# Nanobody changes against a Synechococcaceae glutaredoxin family protein

The target is a glutaredoxin family protein from Synechococcaceae.

Target sequence: MALTLVLFSRTGCCLCQQLEQRLRRLELPWPLEVRRIDADPALRLRYDLEVPVLAAADPGSGGWRDLPRPSPRLQGEALGRWLERAMATAAQARLGPPSSD

Starting binder, a nanobody numbered sequentially along its chain: QVQLQESGGGVVGPGGSLRLACAFSGRTSNIVLIAWFRQTPGEERDFVAAILMNRPRTSYGDFVEGRFTITRDNAKNTVNLQMNFLKPEDTADYYCAALTRSEGNFYEWYWGQGTQVTVSS

Computed backbone of the complex, before any changes:
């Protein structure tokens, strides 16, 4: 199962638009899905004061895991490497410690 | 890990009222918010209302127009939807849903099985 990189965003959020542009300039190894919370009022309650938020979404479970915030100074290849580390960490969290049953 | 059970659906005339309840159990400390959605066959789910579990914040779908109120009853582990001035267009299956956050900031939705509300003359 491949993870999807998610950007939680809203209309009128300049930082959201800037981060989206920086992401779309990269050749990402995961699909990028922009989820606008404007049309999802439940997610607005969770994220309205925090967007932009990056997350790793797991299509198999239907859930997602919030990622850390990248520095605004990260761009280009440096941002790409940061994303690879963040997504790898999120992927390892899916495996977790072995279940004791 | 969270179980939801809706109740309170039924048949009512136009202008009537119903009170829906969503009972939640299991790992309830993981619940970030409870929401109500509705759906008619062949259509996408519409957002009705939501309430945060840790703060007194609520949100309503535009079509609600002040007619519905979502409240929380911590003693009974329920979230209730008071629906007043019901219209035929409110006829739908109503679903309770919980957005949970578990270890490692993992977010996931849990859904109830739905309760039917029918508004007819």
């Amino acid at each position: 199962m491949a993870l999807t990189l998610v950007l939680f965003s809203r209309t009128g959020c300049c930082l959201c638009q800037q981060l989206e542009q920086r992401l779309r300039r990269l050749e990402l190894p995961w699909p990028l899905e922009v989820r606008r919370i404007d049309a999802d009022p439940a997610l607005r309650l969770r994220y309205d004061l925090e967007v932009p938020v990056l997350a790793a979404a797991d299509p198999g479970s239907g859930g997602w895991r919030d990622l850390p915030r990248p520095s605004p100074r990260l761009q280009g290849e440096a941002l790409g490497r940061w994303l690879e580390r963040a997504m790898a960490t999120a992927a390892q969290a899916r495996l977790g410690p072995p279940s004791s049953d | 890990q969270v179980q939801l059970q809706e109740s309170g659906g039924g048949v009512v005339g136009p202008g009537g009222s119903l009170r829906l309840a969503c009972a939640f159990s299991g790992r309830t400390s993981n619940i970030v918010l409870i929401a109500w959605f509705r759906q008619t066959p062949g259509e996408e789910r519409d957002f009705v209302a939501a309430i945060l579990m840790n703060r007194p914040r609520t949100s309503y779908g535009d079509f609600v127009e002040g007619r519905f109120t979502i409240t929380r009853d911590n003693a009974k582990n329920t979230v209730n939807l008071q629906m007043n001035f019901l219209k035929p267009e409110d006829t739908a299956d109503y679903y309770c849903a919980a957005l949970t956050r578990s270890e490692g900031n993992f977010y996931e939705w849990y859904w109830g099985q739905g309760t039917q509300v029918t508004v007819s003359s």

All structures and binding outcomes here are computed predictions rather than measurements.

## CDR3 near target R46 and W64

Problem: Binder R101, in CDR3, sits close to the similarly charged target R46. Should I expect R101W to leave predicted binding intact, or alter it?

Solution: Alter it, much for the worse, so the starting design remains the running best. The variant has no reliable modelled pose. Removing a like-charge pairing sounds helpful, but a bulky, rigid indole may not fit where the flexible arginine does.

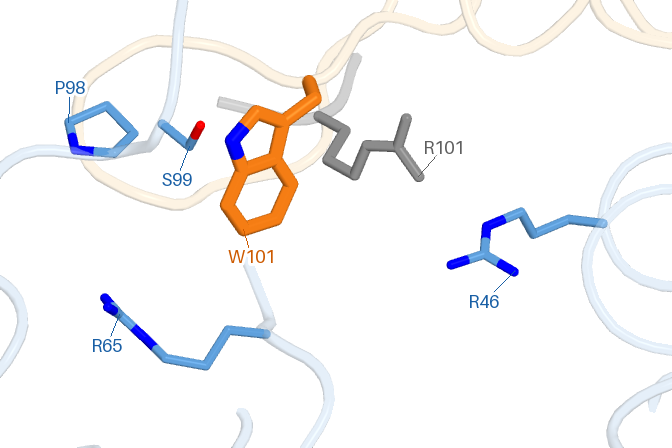
R101W with target R46, R65, P98 and S99; in all close-ups the old side chain is gray, the new one orange and target residues blue. In every panel, a dashed line is a polar contact in that particular model; the text counts only contacts that most of the models share.

Problem: Binder Y107, in CDR3, hydrogen-bonds to target R46, packs against R46, W64 and D66, and pairs backbone to backbone with W64. Is Y107Q neutral for predicted binding?

Solution: No, it is beneficial, and the variant becomes the running best. Q107 keeps the W64 contacts and hydrogen-bonds to target R46, Y47 and D66. Its amide both donates and accepts hydrogen bonds, which probably suits this polar cluster and outweighs losses elsewhere, including binder N105's backbone bond to target D66.

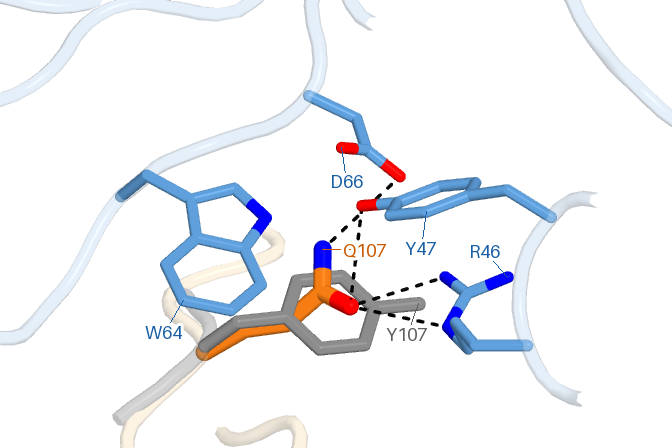
Y107Q with target R46, Y47, W64 and D66.

Problem: Binder N105, in CDR3, now only grazes target W64, R65 and D66. Is the effect of N105G on predicted affinity positive, negative or null?

Solution: Positive, and N105G joins Y107Q in the running best. G105 itself just brushes target W64 and R65, but binder F106 gains packing against target L3 and R94, and binder V32 replaces L33 and L99 against target R46. Although binder E103 loses a hydrogen bond to target R65, glycine's backbone freedom may let the loop settle more favorably.

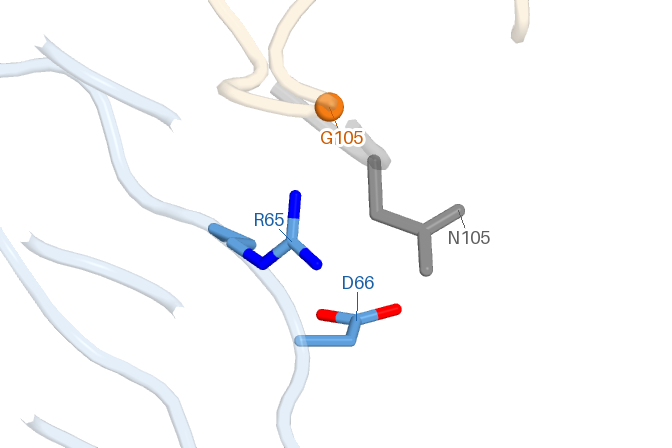
N105G with target R65 and D66.

## CDR2 and CDR3 around target L45 and W64

Problem: Binder R57, in CDR2, rests against target L45 and L49. May I ask whether R57I is bad news for predicted binding?

Solution: Yes, very bad news, and the running best stands. I57 keeps target L45 but loses L49, while binder F106 leaves target L3 and R94. Arginine's long aliphatic stem can apparently span both leucines, whereas the shorter, branched isoleucine cannot.

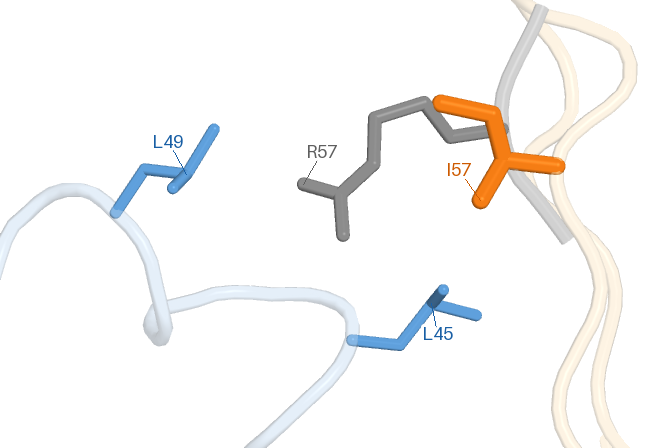
R57I with target L45 and L49.

Problem: Binder S59, in CDR2, also packs against target L45. Evaluate the effect of S59Y on predicted affinity.

Solution: It decreases sharply, so the change is dropped. Y59 gives up the L45 packing for glancing contact with target P41 and R44, and binder Q107 loses its hydrogen bond to target Y47. The space beside this helix probably accommodates only a small side chain.

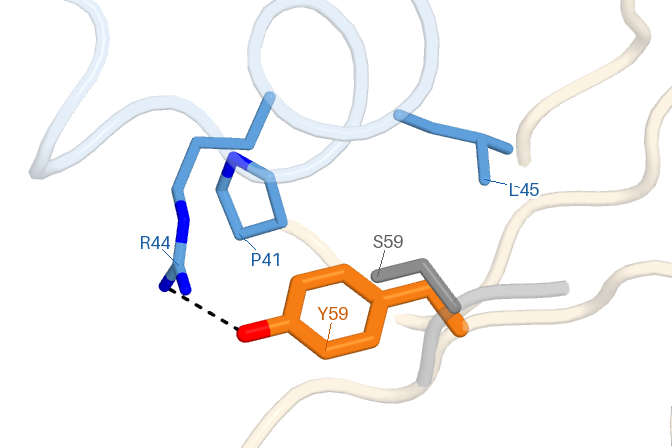
S59Y with target P41, R44 and L45.

Problem: Binder L99, in CDR3, lies against target W64. Should I expect L99Y to preserve predicted binding, or alter it?

Solution: Alter it, greatly for the worse, and L99 stays. The complex can no longer be modelled with confidence, so the new contacts are unknown. Leucine offers a compact nonpolar surface to the tryptophan, and a longer, hydroxyl-tipped ring may overcrowd the site.

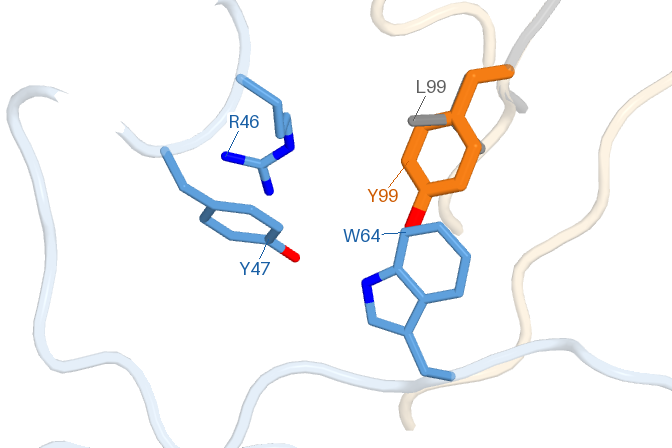
L99Y, laid onto the earlier design's pose, with target R46, Y47 and W64.

Problem: Binder R57 still spans target L45 and L49. Is R57F a neutral change for predicted binding?

Solution: No, it is strongly detrimental and is discarded. The pose shifts, F57 hardly reaches target L45, and the L49 packing disappears. Together with R57I, this suggests that reach and flexibility matter more here than hydrophobicity, even opposite leucines.

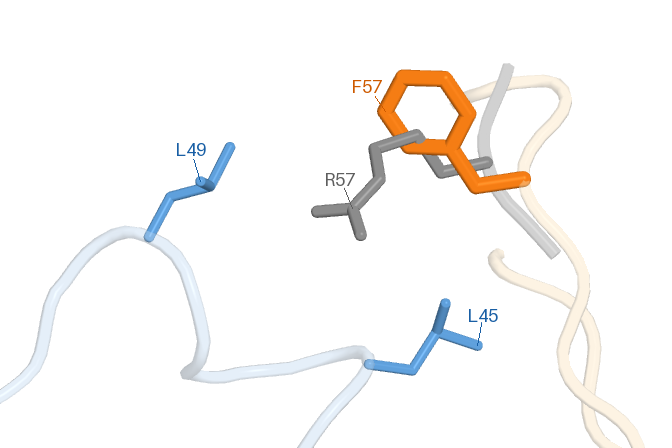
R57F with target L45 and L49.

Problem: Binder E108, in CDR3, makes only light contact with target S61 and G63. Is the effect of E108Q on predicted affinity positive, negative or null?

Solution: Essentially null, so the running best keeps E108. Q108 hydrogen-bonds to the backbone of target S61. A bond at this probably exposed edge may do little more than replace one made with water.

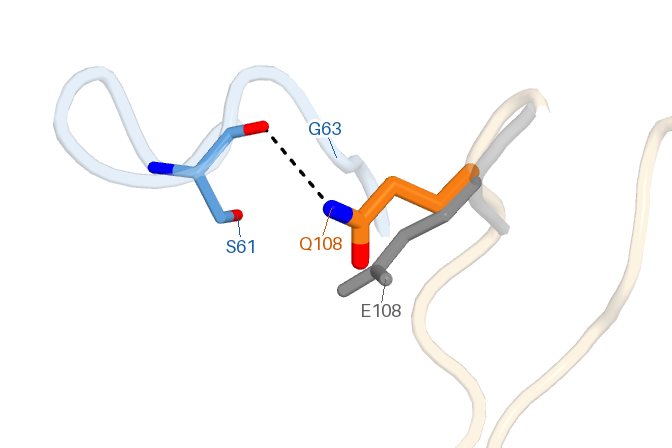
E108Q with target S61 and G63.

Problem: Binder F106, in CDR3, nestles against target L3, W64, R65 and R94. Would you mind telling me whether F106V is bad news for predicted binding?

Solution: Yes, the loss is large, and F106 is retained. V106 only skims target W64 and R65 and no longer reaches L3 or R94. This patch of nonpolar groups and arginine stems seems to need a broad ring that valine cannot replace.

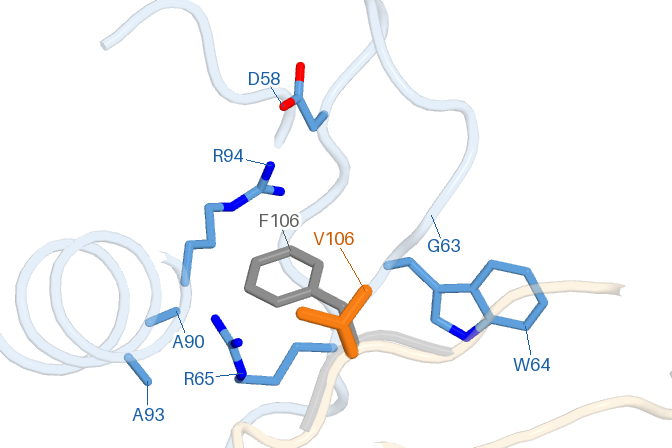
F106V with target D58, G63, W64, R65, A90, A93 and R94.

## CDR1 and the surroundings of target R46

Problem: Binder R27, in CDR1, has no persistent contact with the target. Evaluate the effect of R27Q on predicted affinity.

Solution: It decreases, and the running best is unchanged. Q27 grazes target S99, while binder V32 loses target R46 and binder F106 loses target L3. The effect may be indirect, through the shape of CDR1 or the loss of positive charge.

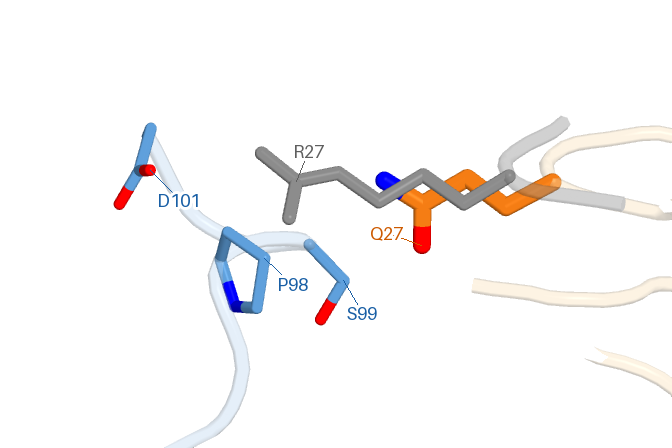
R27Q with target P98, S99 and D101.

Problem: At the same binder position, R27K keeps the positive charge. Should I expect it to leave predicted binding intact, or alter it?

Solution: Alter it, much for the worse, so R27 remains. K27 makes no lasting target contact either. The same V32 and F106 contacts vanish, and binder R57 also leaves target L49. Charge alone therefore cannot account for the preference for arginine, and the direct contacts do not explain it.

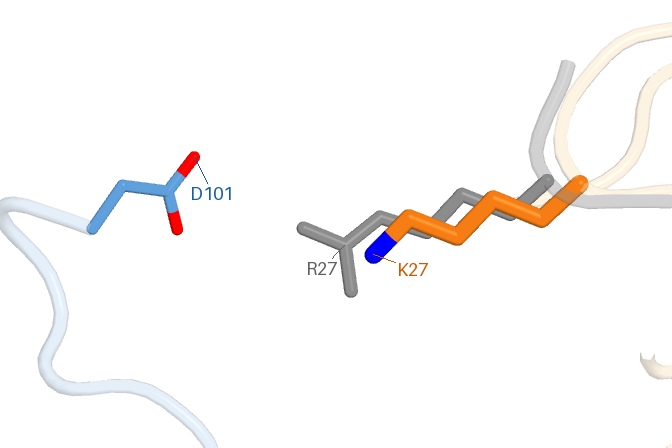
R27K with target D101.

Problem: Binder R101 still lies near the positive target R46. Is the conservative R101K neutral for predicted binding?

Solution: No, it is detrimental and is not kept. K101 retains the like-charge pairing, while binder V32 loses target R46 and binder F106 loses target L3 and R94. Since tryptophan also fares poorly, arginine's particular shape and hydrogen-bonding ability may help hold the loop in place.

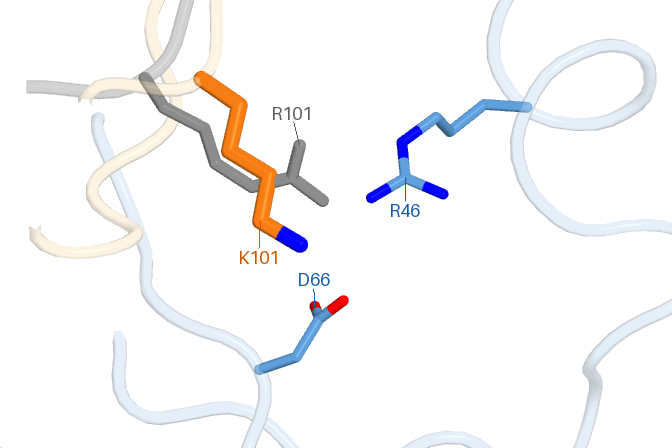
R101K with target R46 and D66.

Problem: Binder N30, in CDR1, makes no stable contact with the target. Is the effect of N30R on predicted affinity positive, negative or null?

Solution: Positive, and N30R joins Y107Q and N105G in the running best. R30 has no stable target contact either, so the contacts leave the gain unexplained. Longer-range electrostatics or an effect on loop shape are only possibilities.

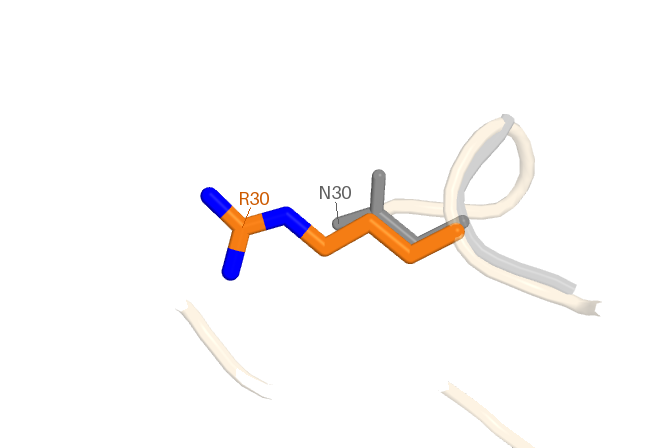
N30R, with no target residue close enough to be drawn.

Problem: Binder Q107 hydrogen-bonds to target R46, Y47 and D66, besides packing and pairing backbones with W64. If I may ask, is Q107M bad news for predicted binding?

Solution: Yes, it is, and Q107 stays. M107 keeps the W64 contacts but loses the bonds to target R46, Y47 and D66, and binder V32 slips off R46. Methionine resembles glutamine in length, so the comparison points to the amide as the source of glutamine's advantage.

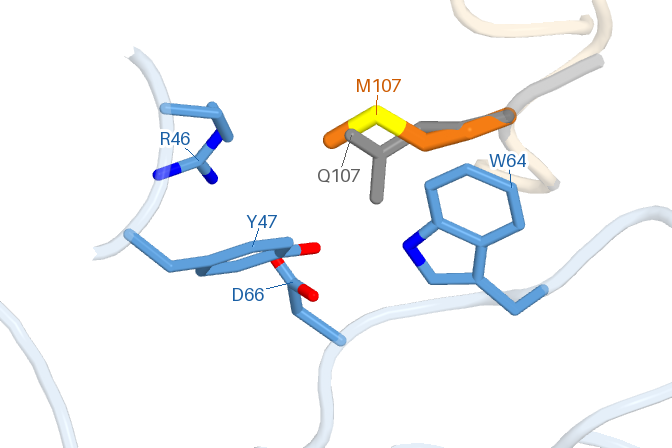
Q107M with target R46, Y47, W64 and D66.

## Loop positions in CDR3 and CDR2

Problem: In the running best, binder E108 now hydrogen-bonds to target S61. Evaluate the effect of E108L on predicted affinity.

Solution: There is no discernible effect, and the change is not adopted. L108 trades the hydrogen bond for packing against target S61 and G63. Acidic, amide and nonpolar side chains all fare similarly, suggesting a tolerant position.

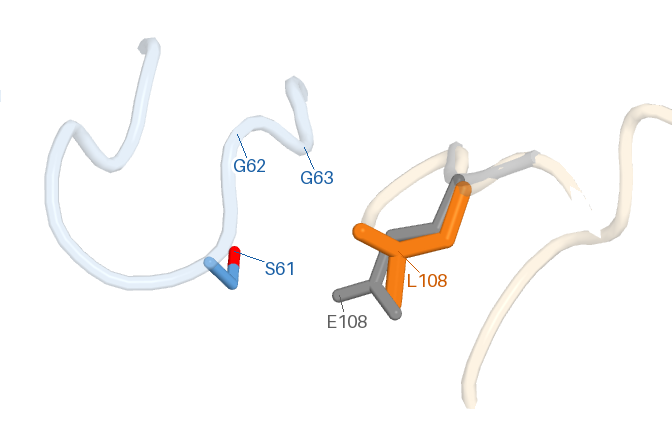
E108L with target S61, G62 and G63.

Problem: Binder N54, in CDR2, does not consistently touch the target. Should I expect N54R to leave predicted binding intact, or alter it?

Solution: Leave it about intact, so the running best keeps N54. R54 also finds no regular partner and probably faces solvent. Set beside N30R, this suggests that extra positive charge does not help just anywhere.

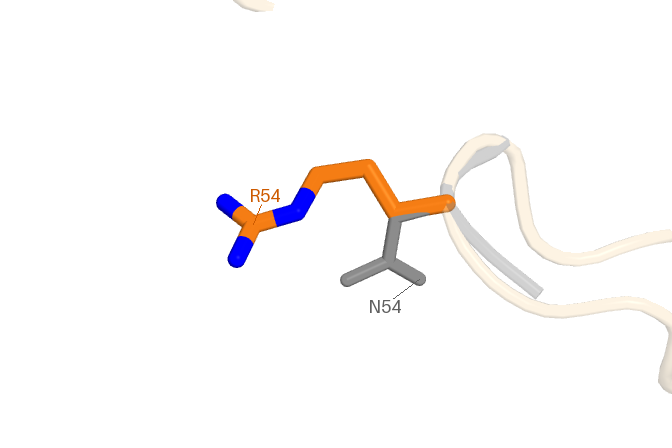
N54R, with no target residue close enough to be drawn.

Problem: Binder G105, in CDR3, lightly brushes target W64 and R65. Is G105Q neutral for predicted binding?

Solution: No, it is highly detrimental, and G105 stays. Q105 merely grazes target W64, R65 and D66, as asparagine did. Binder E103 regains its bond to target R65, but binder V32, R57 and F106 lose target R46, L49 and L3, respectively. This largely undoes the rearrangement seen with N105G, supporting the idea that the loop sits best without a side chain here.

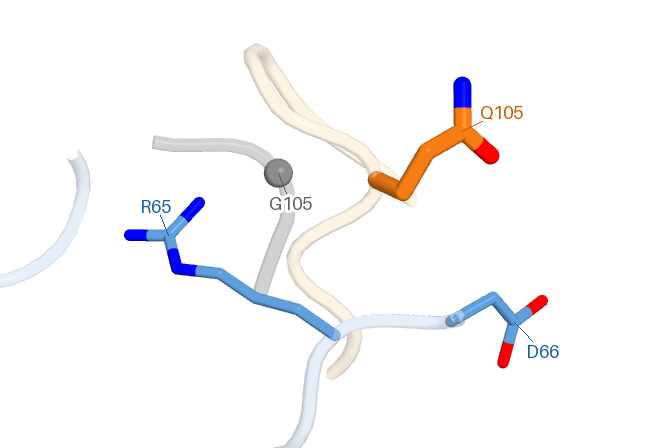
G105Q with target R65 and D66.

## What this target wants from a binder

The best design overall carries N30R, N105G and Y107Q. It has a confidently modelled interface and is predicted to bind far better than the starting design.

Final binder sequence: QVQLQESGGGVVGPGGSLRLACAFSGRTSRIVLIAWFRQTPGEERDFVAAILMNRPRTSYGDFVEGRFTITRDNAKNTVNLQMNFLKPEDTADYYCAALTRSEGGFQEWYWGQGTQVTVSS

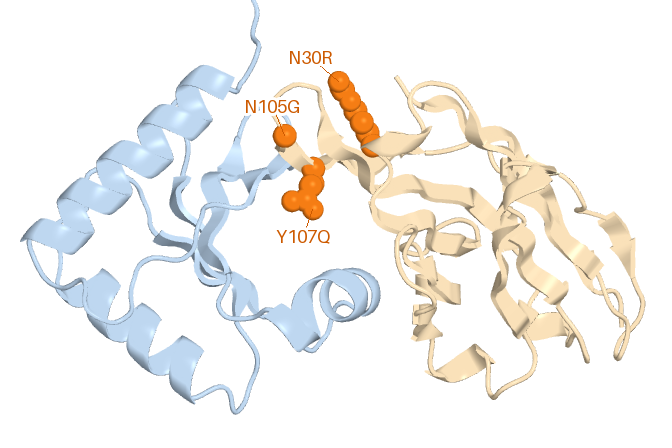
The whole final complex, with the target pale blue, the binder pale orange and side chains that differ from the start as orange spheres.

The predictions favor a CDR3 that wraps around target W64. Binder position 107 prefers an amide that bonds to target R46, Y47 and D66 while its backbone pairs with W64. Position 106 favors a large aromatic ring against target L3, D58, W64, R65 and R94. Glycine suits position 105, and a compact leucine suits position 99.

Along the target helix, the predictions favor a long, flexible arginine at binder position 57 across target L45 and L49, and a small serine at position 59. Binder V32, F47, L52 and W109 add packing against target P41, A42, L45 and R46, and binder G104 makes a backbone-mediated hydrogen bond to target R65, though none of these is varied. Arginine is also preferred at binder positions 27, 30 and 101, for reasons the contacts do not reveal, while positions 54 and 108 tolerate the changes tried.

The predictions argue against bulky rings at binder positions 59, 99 and 101, shorter hydrophobic residues at 57, a small side chain at 106, an amide at 105 and a nonpolar one at 107. They also warn against treating lysine as interchangeable with arginine, even at a position that does not steadily touch the target.